Mutating a minibinder against a TraI domain-containing protein

A tryptophan on a β-strand, one of three at the site, stood out in the target, a TraI domain-containing protein from Lonsdalea populi. The sequence used may be one domain of that protein, and the binder was a 72-residue minibinder. Nothing was made or assayed, so all structures and binding effects are computed predictions.

Target: MEQDFGSGSSQTLTRPASSLPEQLLSALRELVRAEFKLSNPSSGSDGWLTDDALWLISKTTADRARAWLLQQGVTSVPESNVRLFDEMQAHGLIVPTQDGKAVWSCTVTADSGWTPGRPLTLLRLAPSRI

Starting binder: MYPSIEALLERYTYLMLLARAYRLLKAARDSGEGEAGLPEEDRVFVRRFRRYLRRNGRNLNQDFVTIRPVPQ

Folding the sequences together gives this model.
């Protein structure tokens, strides 16, 4: 279903390469579907789904998305996590803070009482985007 | 009679299904009747989605979290 089926069958059309934001969105969708452990209460979670947002640990997400895209042969992936977050923010993949920062400093508290013991640096995503 | 998880994923994202599962589990907890008190369609969905997750090495964890941005 990832293939574009709208191309004409009688002609070979040159399709443009996916843009970096499209590639990042594809990476995030696949990581969430197949790799990330969401809403584990221990230190093993890659993120958490709340009523209004998907929250992902920022470093894990950047490292895994870069690795996934490099494995797919993408050559334009920013090496810096800061640049990667800026690309995500510029194209609406993550929700910025009121101050315009790409990442959120957040406390995390489980109903069981578990905490990581300090605030975490998280990306905030709209679940409908993923 | 009820759609499979695979059929639901043709119309809904994985996160929409996960959110639905969590809302149903919270309701089951809050009612005091557990999953047995859910309507049949919801019980079937939760059971199938839990199985789907286990096949993919994941669990439908019920230790929900609160996330609060740190003020500055």
């Amino acid at each position: 279903m990832e293939q574009d089926f709208g191309s004409g069958s009688s002609q070979t059309l040159t399709r443009p390469a996916s843009s970096l934001p499209e590639q990042l969105l594809s990476a995030l969708r696949e990581l969430v579907r197949a790799e990330f452990k969401l809403s584990n209460p221990s230190s093993g979670s890659d993120g958490w789904l709340t009523d209004d947002a998907l929250w992902l640990i920022s470093k894990t997400t950047a490292d895994r998305a870069r690795a996934w895209l490099l494995q797919q042969g993408v050559t334009s992936v920013p090496e810096s996590n800061v640049r990667l977050f800026d690309e995500m923010q510029a194209h609406g993949l993550i929700v910025p803070t009121q101050d315009g920062k790409a990442v959120w400093s957040c406390t995390v508290t489980a109903d069981s009482g578990w905490t990581p013991g300090r605030p975490l640096t998280l990306l905030r995503l709209a679940p409908s985007r993923i | 009679m009820y759609p499979s998880i695979e059929a639901l994923l043709e119309r809904y994202t994985y996160l929409m299904l996960l959110a639905r599962a969590y809302r149903l589990l919270k309701a089951a907890r809050d009612s005091g009747e557990g999953e047995a008190g859910l309507p049949e369609e919801d019980r079937v969905f939760v059971r199938r989605f839990r199985r789907y997750l286990r096949r993919n090495g994941r669990n439908l964890n019920q230790d929900f979290v609160t996330i609060r941005p740190v003020p500055q």

In the starting model, binder strand 65–69 ran alongside target strand 104–110, with binder V65 and I67 resting on target W48 and its neighbours. The binder's second helix lay against target V32, L49 and P127, and the loop preceding the binder strand reached target R33, S39 and P41. Each design was compared with the template, meaning the best design up to that point.

Design 1. P69I, in the binder strand, improved predicted binding. The proline had touched target W104, whereas the isoleucine settled among target T50, W55, C106 and L122, a largely hydrophobic patch previously occupied by binder I67. The pose shifted, bringing binder T13 and M16 onto target P127 and breaking the salt bridge from binder R29 to target D111. Isoleucine suits both strands and nonpolar surfaces, though the wider rearrangement may have contributed. This became the template.

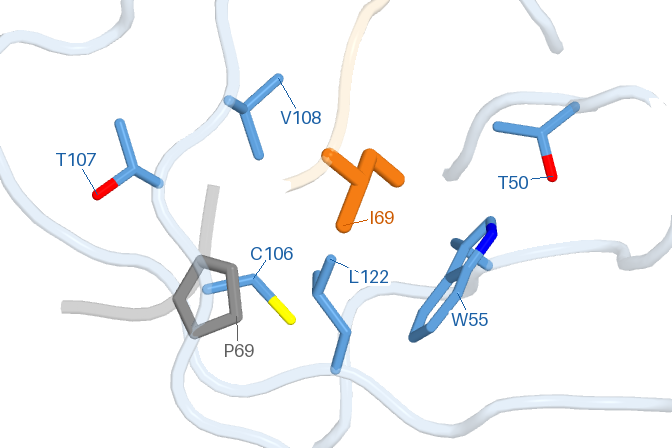
P69I near target T50, W55, C106 and L122, with the old binder laid onto the new pose, the old side chain gray, the new one orange and target residues blue. Only one of the repeated predictions is pictured each time, with dashes for its possible hydrogen bonds; the text follows the consensus of the predictions, so the two can differ.

Design 2. N61M with R68E gave a better predicted binder. In the binder loop, M61 lay against target S39, replacing the asparagine's hydrogen bonds to target S39 and N40. The pose moved again, and position 68 switched its backbone partner from target T109 to T107. Binder I67 returned to the hydrophobic patch and I69 faced target W104, while binder Y22 and R23 reached target D51. Neither mutation could be credited alone, and both were carried into the template.

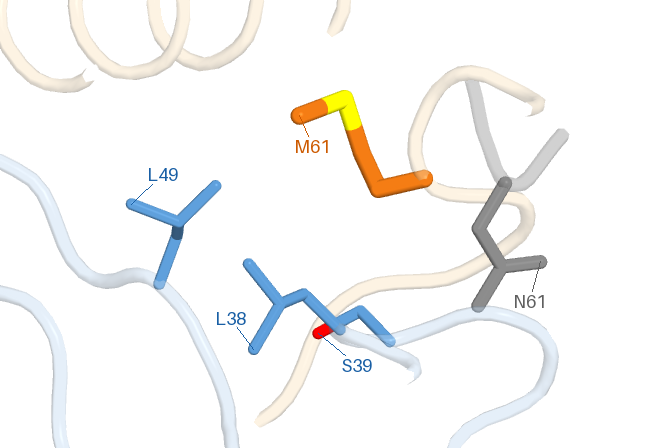
N61M beside target L38, S39 and L49, with the old binder laid onto the new pose.

Design 3. N56E and F64N together sharply reduced predicted binding. Binder N56, in the third helix, had only grazed target R33, and the glutamate found no lasting partner. N64 kept the loop's backbone hydrogen bond to target D111 and added its own contact there. However, binder R29 lost the salt bridge to D111 that it had by then regained, and binder N59 let go of target N40. The asparagine may have competed with R29 for the aspartate.

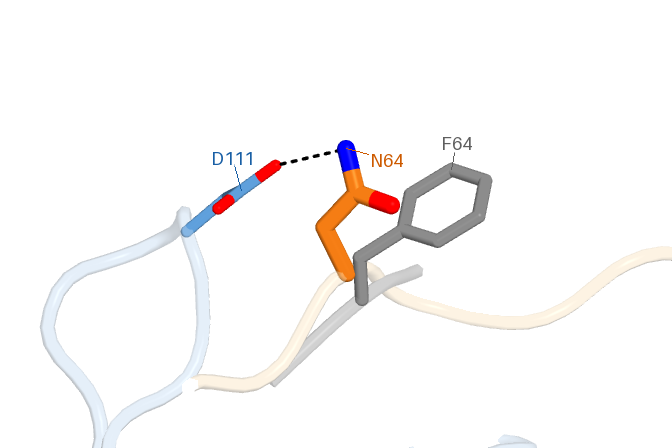
F64N next to target D111.

Design 4. The pair R29W and F64W ranked worse. Binder W29 merely brushed target D111, since an indole cannot supply arginine's positive charge. W64 retained the backbone bond and leaned against D111. The salt bridge from binder K26 to target D51 also disappeared, as did the bond from binder N59 to target N40. Trading charge pairs for aromatic bulk beside an acidic residue was a plausible cost.

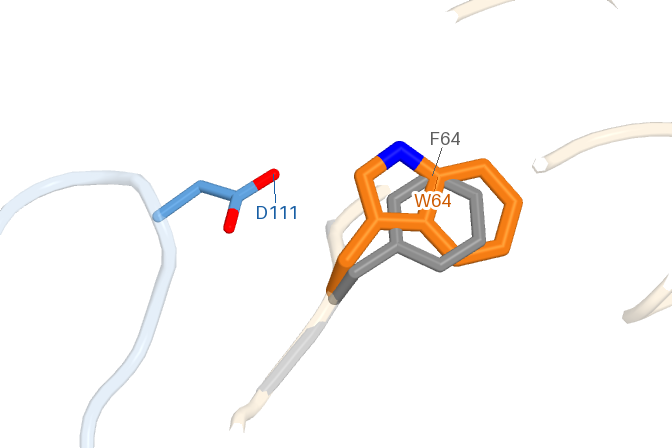
F64W alongside target D111.

Design 5. L15A combined with Q62T was predicted to boost binding. In the second helix, alanine still touched target P127 and I130 but gave up the leucine's contact with target L54. In the loop, T62 kept the backbone pairing with target S39 and the contact with N40, exchanging a hydrogen bond to N40 for another to the S39 backbone. The shorter side chains may have fitted more comfortably, although their effects were not separated. Both entered the template.

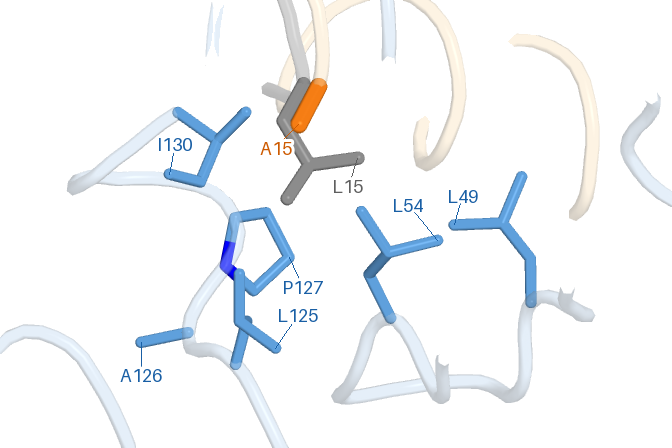
L15A facing target L49, L54, P127 and I130.

Design 6. Y22H left predicted binding essentially unchanged. Like the tyrosine, this helix histidine covered target L49, T50 and D51, and it added a hydrogen bond to the L49 backbone. Either polar ring apparently suited this mixed surface, and the extra bond brought no clear advantage. The template kept Y22.

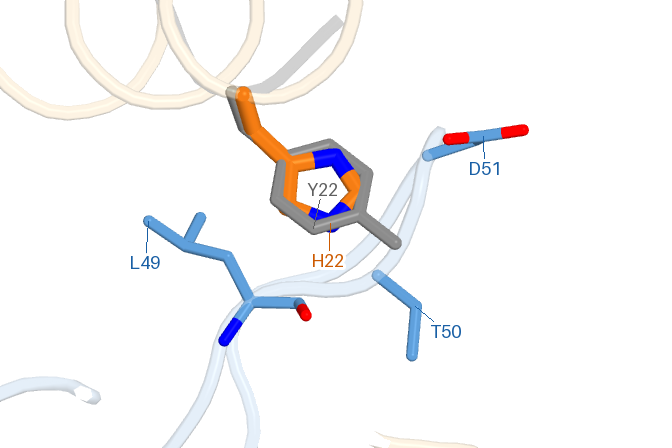
Y22H against target L49, T50 and D51.

Design 7. With A15R and R29K, the design ranked far worse. Binder R15 reached target L54 and stayed on I130 but left P127, and nearby binder T13 lost its hold on target P127, S128 and I130. K29 preserved the salt bridge to target D111. Suspicion therefore fell on the long, charged arginine in a nonpolar spot, although it was not tried alone.

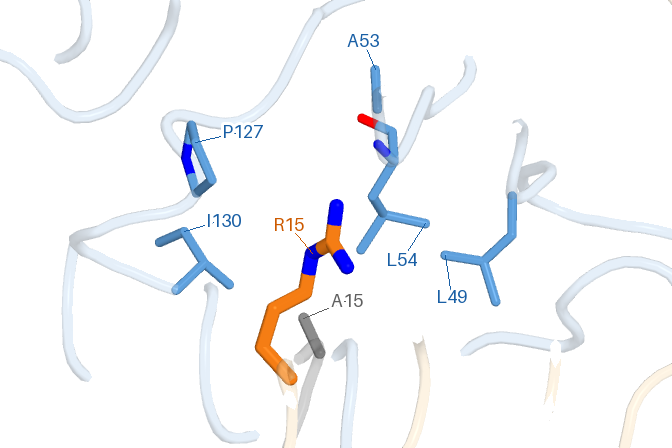
A15R among target L54, P127 and I130.

Design 8. I69E made little difference to predicted binding and was not kept. The glutamate rested on target W104 just as the isoleucine had, and neighbouring binder E68 gained a backbone hydrogen bond to target T107. In this pose, position 69 lay outside the hydrophobic patch it had filled in design 1, which probably explained why it tolerated a charge.

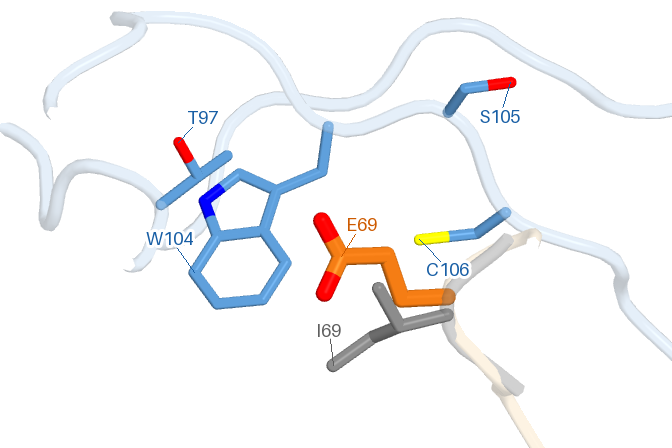
I69E near target W104, S105 and C106.

Design 9. I67T was expected to hurt binding badly. The isoleucine had nestled against target T50, W55 and C106, but the threonine ended up by target W48 and A110. The strand slipped, pairing binder E68 with target T109, and in the helix binder A19 left target P127 while Y22 left target T50 and D51. Threonine is also β-branched, so the smaller size and polar hydroxyl were the likely causes. This lone mutation suggested that I67 anchored the whole pose.

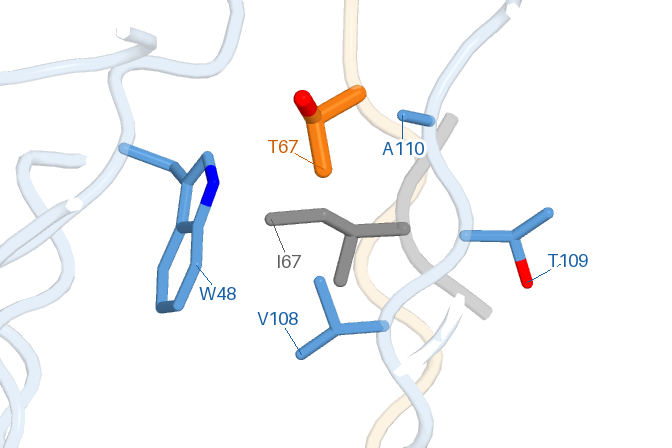
I67T near target W48, V108 and A110, with the old binder laid onto the new pose.

Design 10. I67E plus E68Q produced a much poorer predicted binder. E67 left the patch and made only glancing contact with target T109 and D111, while the backbone of Q68 paired with target T109 instead of T107. Binder I69 moved onto target T50 and W55, yet the same helix contacts were lost as in design 9. The cost of burying a carboxylate could explain the slip, though the share of E68Q remained unknown.

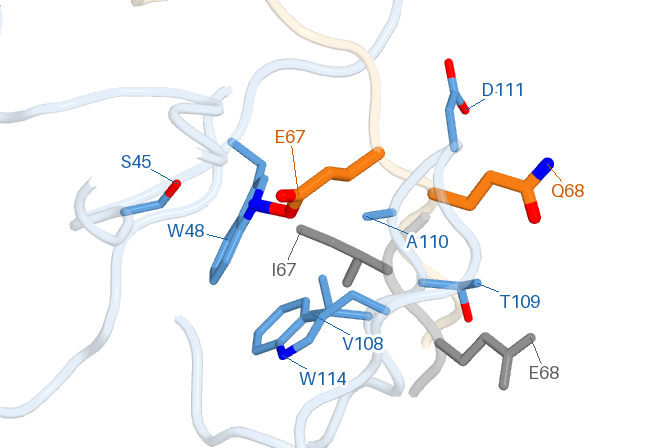
I67E and E68Q by target T109, A110 and D111, with the old binder laid onto the new pose.

Design 11. M61H and I67Y were predicted to diminish binding greatly. In another shifted pose, binder H61 left target S39 to hydrogen-bond with N40 and touch P41. Binder Y67 lay against target S39, W48, V108, A110 and W114, away from the isoleucine's patch, and binder A19 and Y22 again lost contacts. Tyrosine may have been too bulky for the original seat, and its broad new contact did not rescue the design.

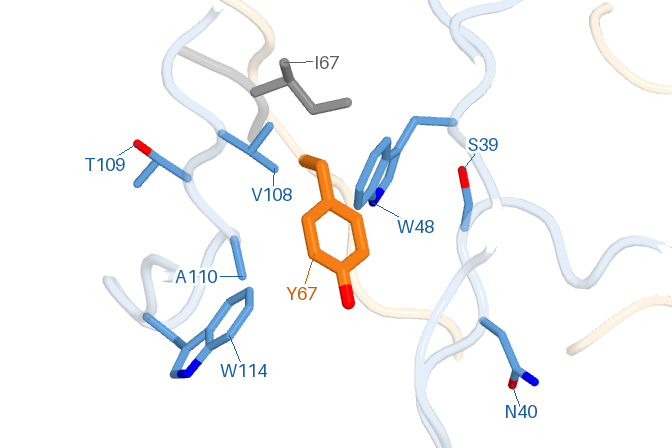
I67Y among target S39, W48, V108, A110 and W114, with the old binder laid onto the new pose.

Design 12. For M16L with E68R, predicted binding was reduced. Binder L16 touched target P127 and S128 as the methionine had, and R68 kept the backbone pairing with target T107. The losses lay in the binder loop, where R58, N59 and T62 gave up contacts with target E35, N40 and S39, respectively. The result was consistent with a preference for E68 after design 2, but contacts at the mutated positions did not explain it.

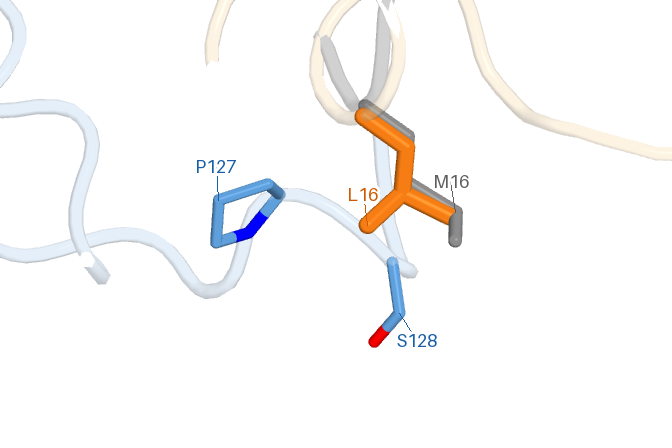
M16L beside target P127 and S128.

Design 13. A19M and V70N ranked about level with the template, which was retained. From the helix, M19 extended beyond target P127 across target residues 49–53, while binder L18 lost target L49. Just past the strand, N70 kept its backbone pairing with target S105 and added hydrogen bonds to S105 and T107, but left target P119. The gains and losses may have cancelled.

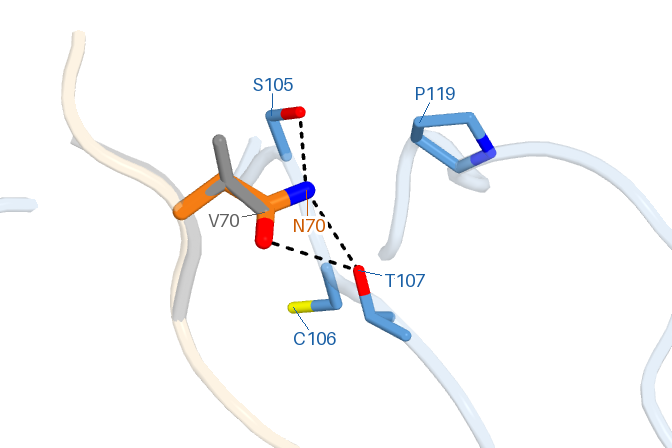
V70N near target S105, C106, T107 and P119.

Design 14. R58P together with V65I ranked worse. Binder R58 had hydrogen-bonded to the backbone of target A34, E35 and F36, at the end of a helix. Proline, which has no hydrogen-bond donor, instead touched target E35 and K37 and bonded through its backbone to N40. I65 met the same target residues as the valine: W48, V108, T109 and A110. Losing the arginine seemed the likelier cause, though binder A19 and Y22 also shed contacts.

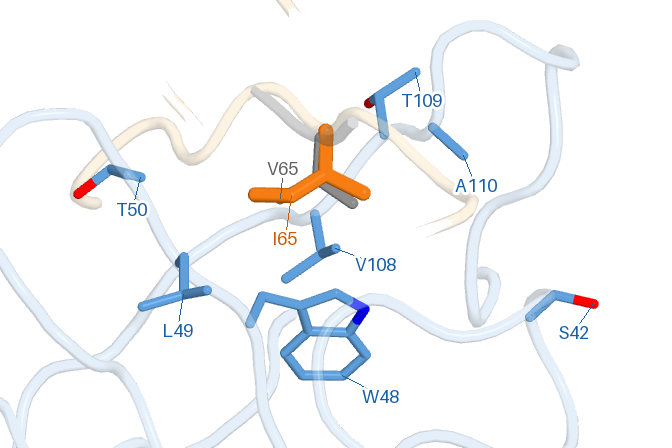
V65I against target W48, V108, T109 and A110.

Design 15. T66D with I69P had no clear effect on predicted binding, and neither was adopted. Binder D66 maintained the backbone pairing with target T109, and P69 touched target W104 and C106. Restoring the original proline at no evident cost suggested that the benefit of isoleucine in design 1 had depended on that earlier context.

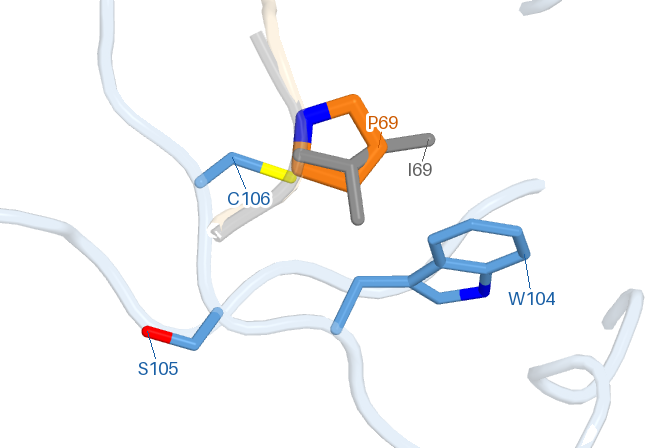
I69P next to target W104, S105 and C106.

Design 16. R58Y yielded a poorer predicted binder. The tyrosine hydrogen-bonded to the backbone of target L38, abandoning the arginine's bonds to target A34, E35 and F36. Binder T62 also detached from target S39 and N40. Arginine's positive, multi-donor tip suits the carbonyls exposed at a helix end, and its loss could account for both this result and design 14.

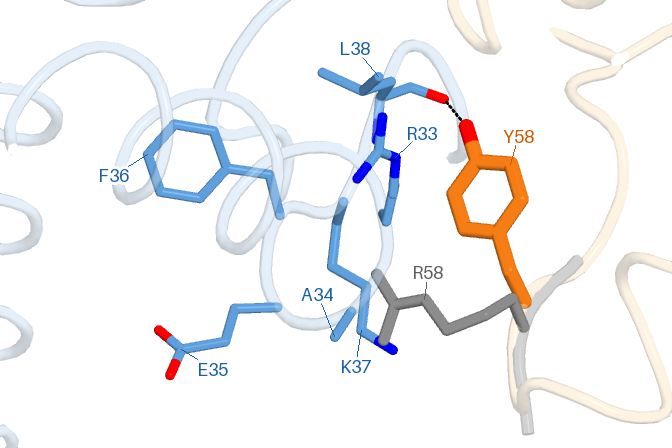
R58Y near target A34, E35, F36 and L38.

Design 17. Predicted binding was much the same with Y14F and A19T, so the template stood. Both lay in the second helix, where F14 kept the contact with target V32 and R33, and T19 stayed on target P127. The tyrosine hydroxyl appeared dispensable, and position 19 seemed to have room for more than alanine.

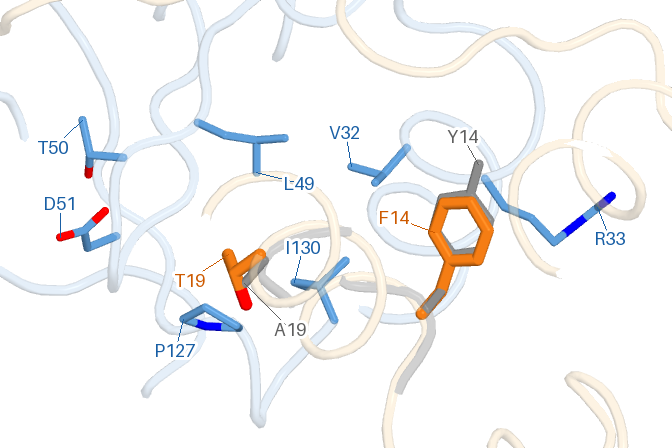
Y14F and A19T with target V32, R33 and P127.

Design 18. T66S was expected neither to help nor to hurt, and was not carried forward. Serine made the same backbone pairing with target T109 as threonine. As with the aspartate in design 15, this strand position appeared to work through its main chain.

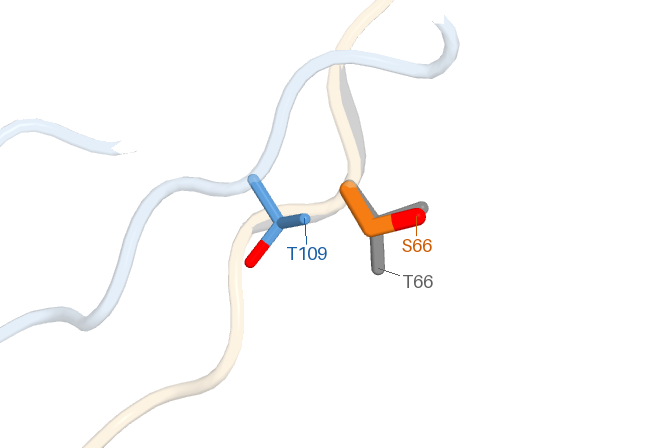
T66S opposite target T109.

Design 19. M16E ranked about the same as the template, which again stayed. The glutamate lay against target P127 and S128 like the methionine. Its aliphatic stem could probably provide that contact while the charge remained in solvent.

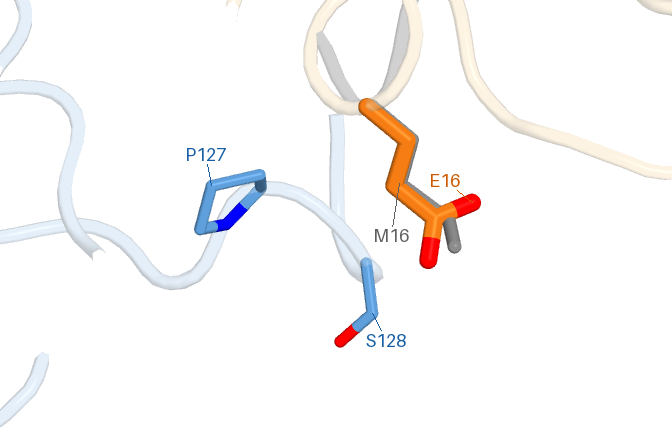
M16E beside target P127 and S128.

Design 5 was the best overall, carrying L15A, N61M, Q62T, R68E and P69I. It ranked far better than the starting binder, and its interface was predicted with confidence.

Final binder: MYPSIEALLERYTYAMLLARAYRLLKAARDSGEGEAGLPEEDRVFVRRFRRYLRRNGRNLMTDFVTIEIVPQ

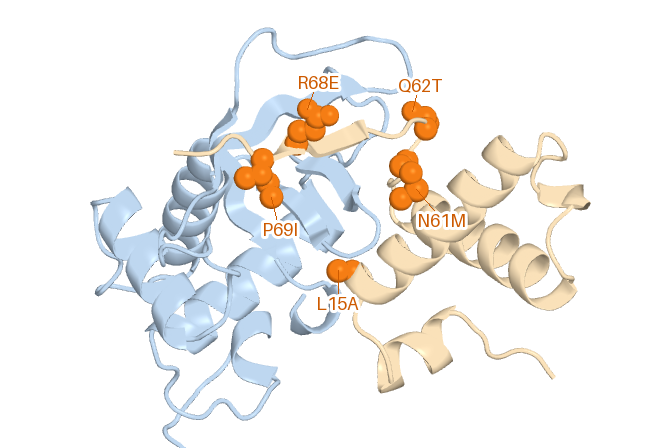
The whole final complex, with the target pale blue, the binder pale orange and the side chains that differ from the start as orange spheres.

The predictions favored a binder strand paired with target S105, T107 and T109, with aliphatic side chains facing the target: V65 on target W48 and V108, and above all I67 on target T50, W55 and C106. Designs with a small polar, acidic or bulky aromatic residue at 67 all shifted the pose and ranked far worse. Binder positions 66 and 69 were permissive, while glutamate was tentatively preferred at 68.

In the binder loop, the models favored R58 against the backbone of target 34–36, with M61 and T62 along target S39 and N40. In the helix, they favored a small nonpolar residue at 15 by target P127 and I130, a polar ring at 22 over target 49–51, and R29 paired with target D111, although the evidence for 15, 29, 61 and 62 came only from paired mutations. Binder positions 14, 16 and 19 accepted some variation. The changes to avoid were those that dislodged I67 or removed R58 and, less certainly, those that put a long charged residue at 15 or replaced F64 beside target D111.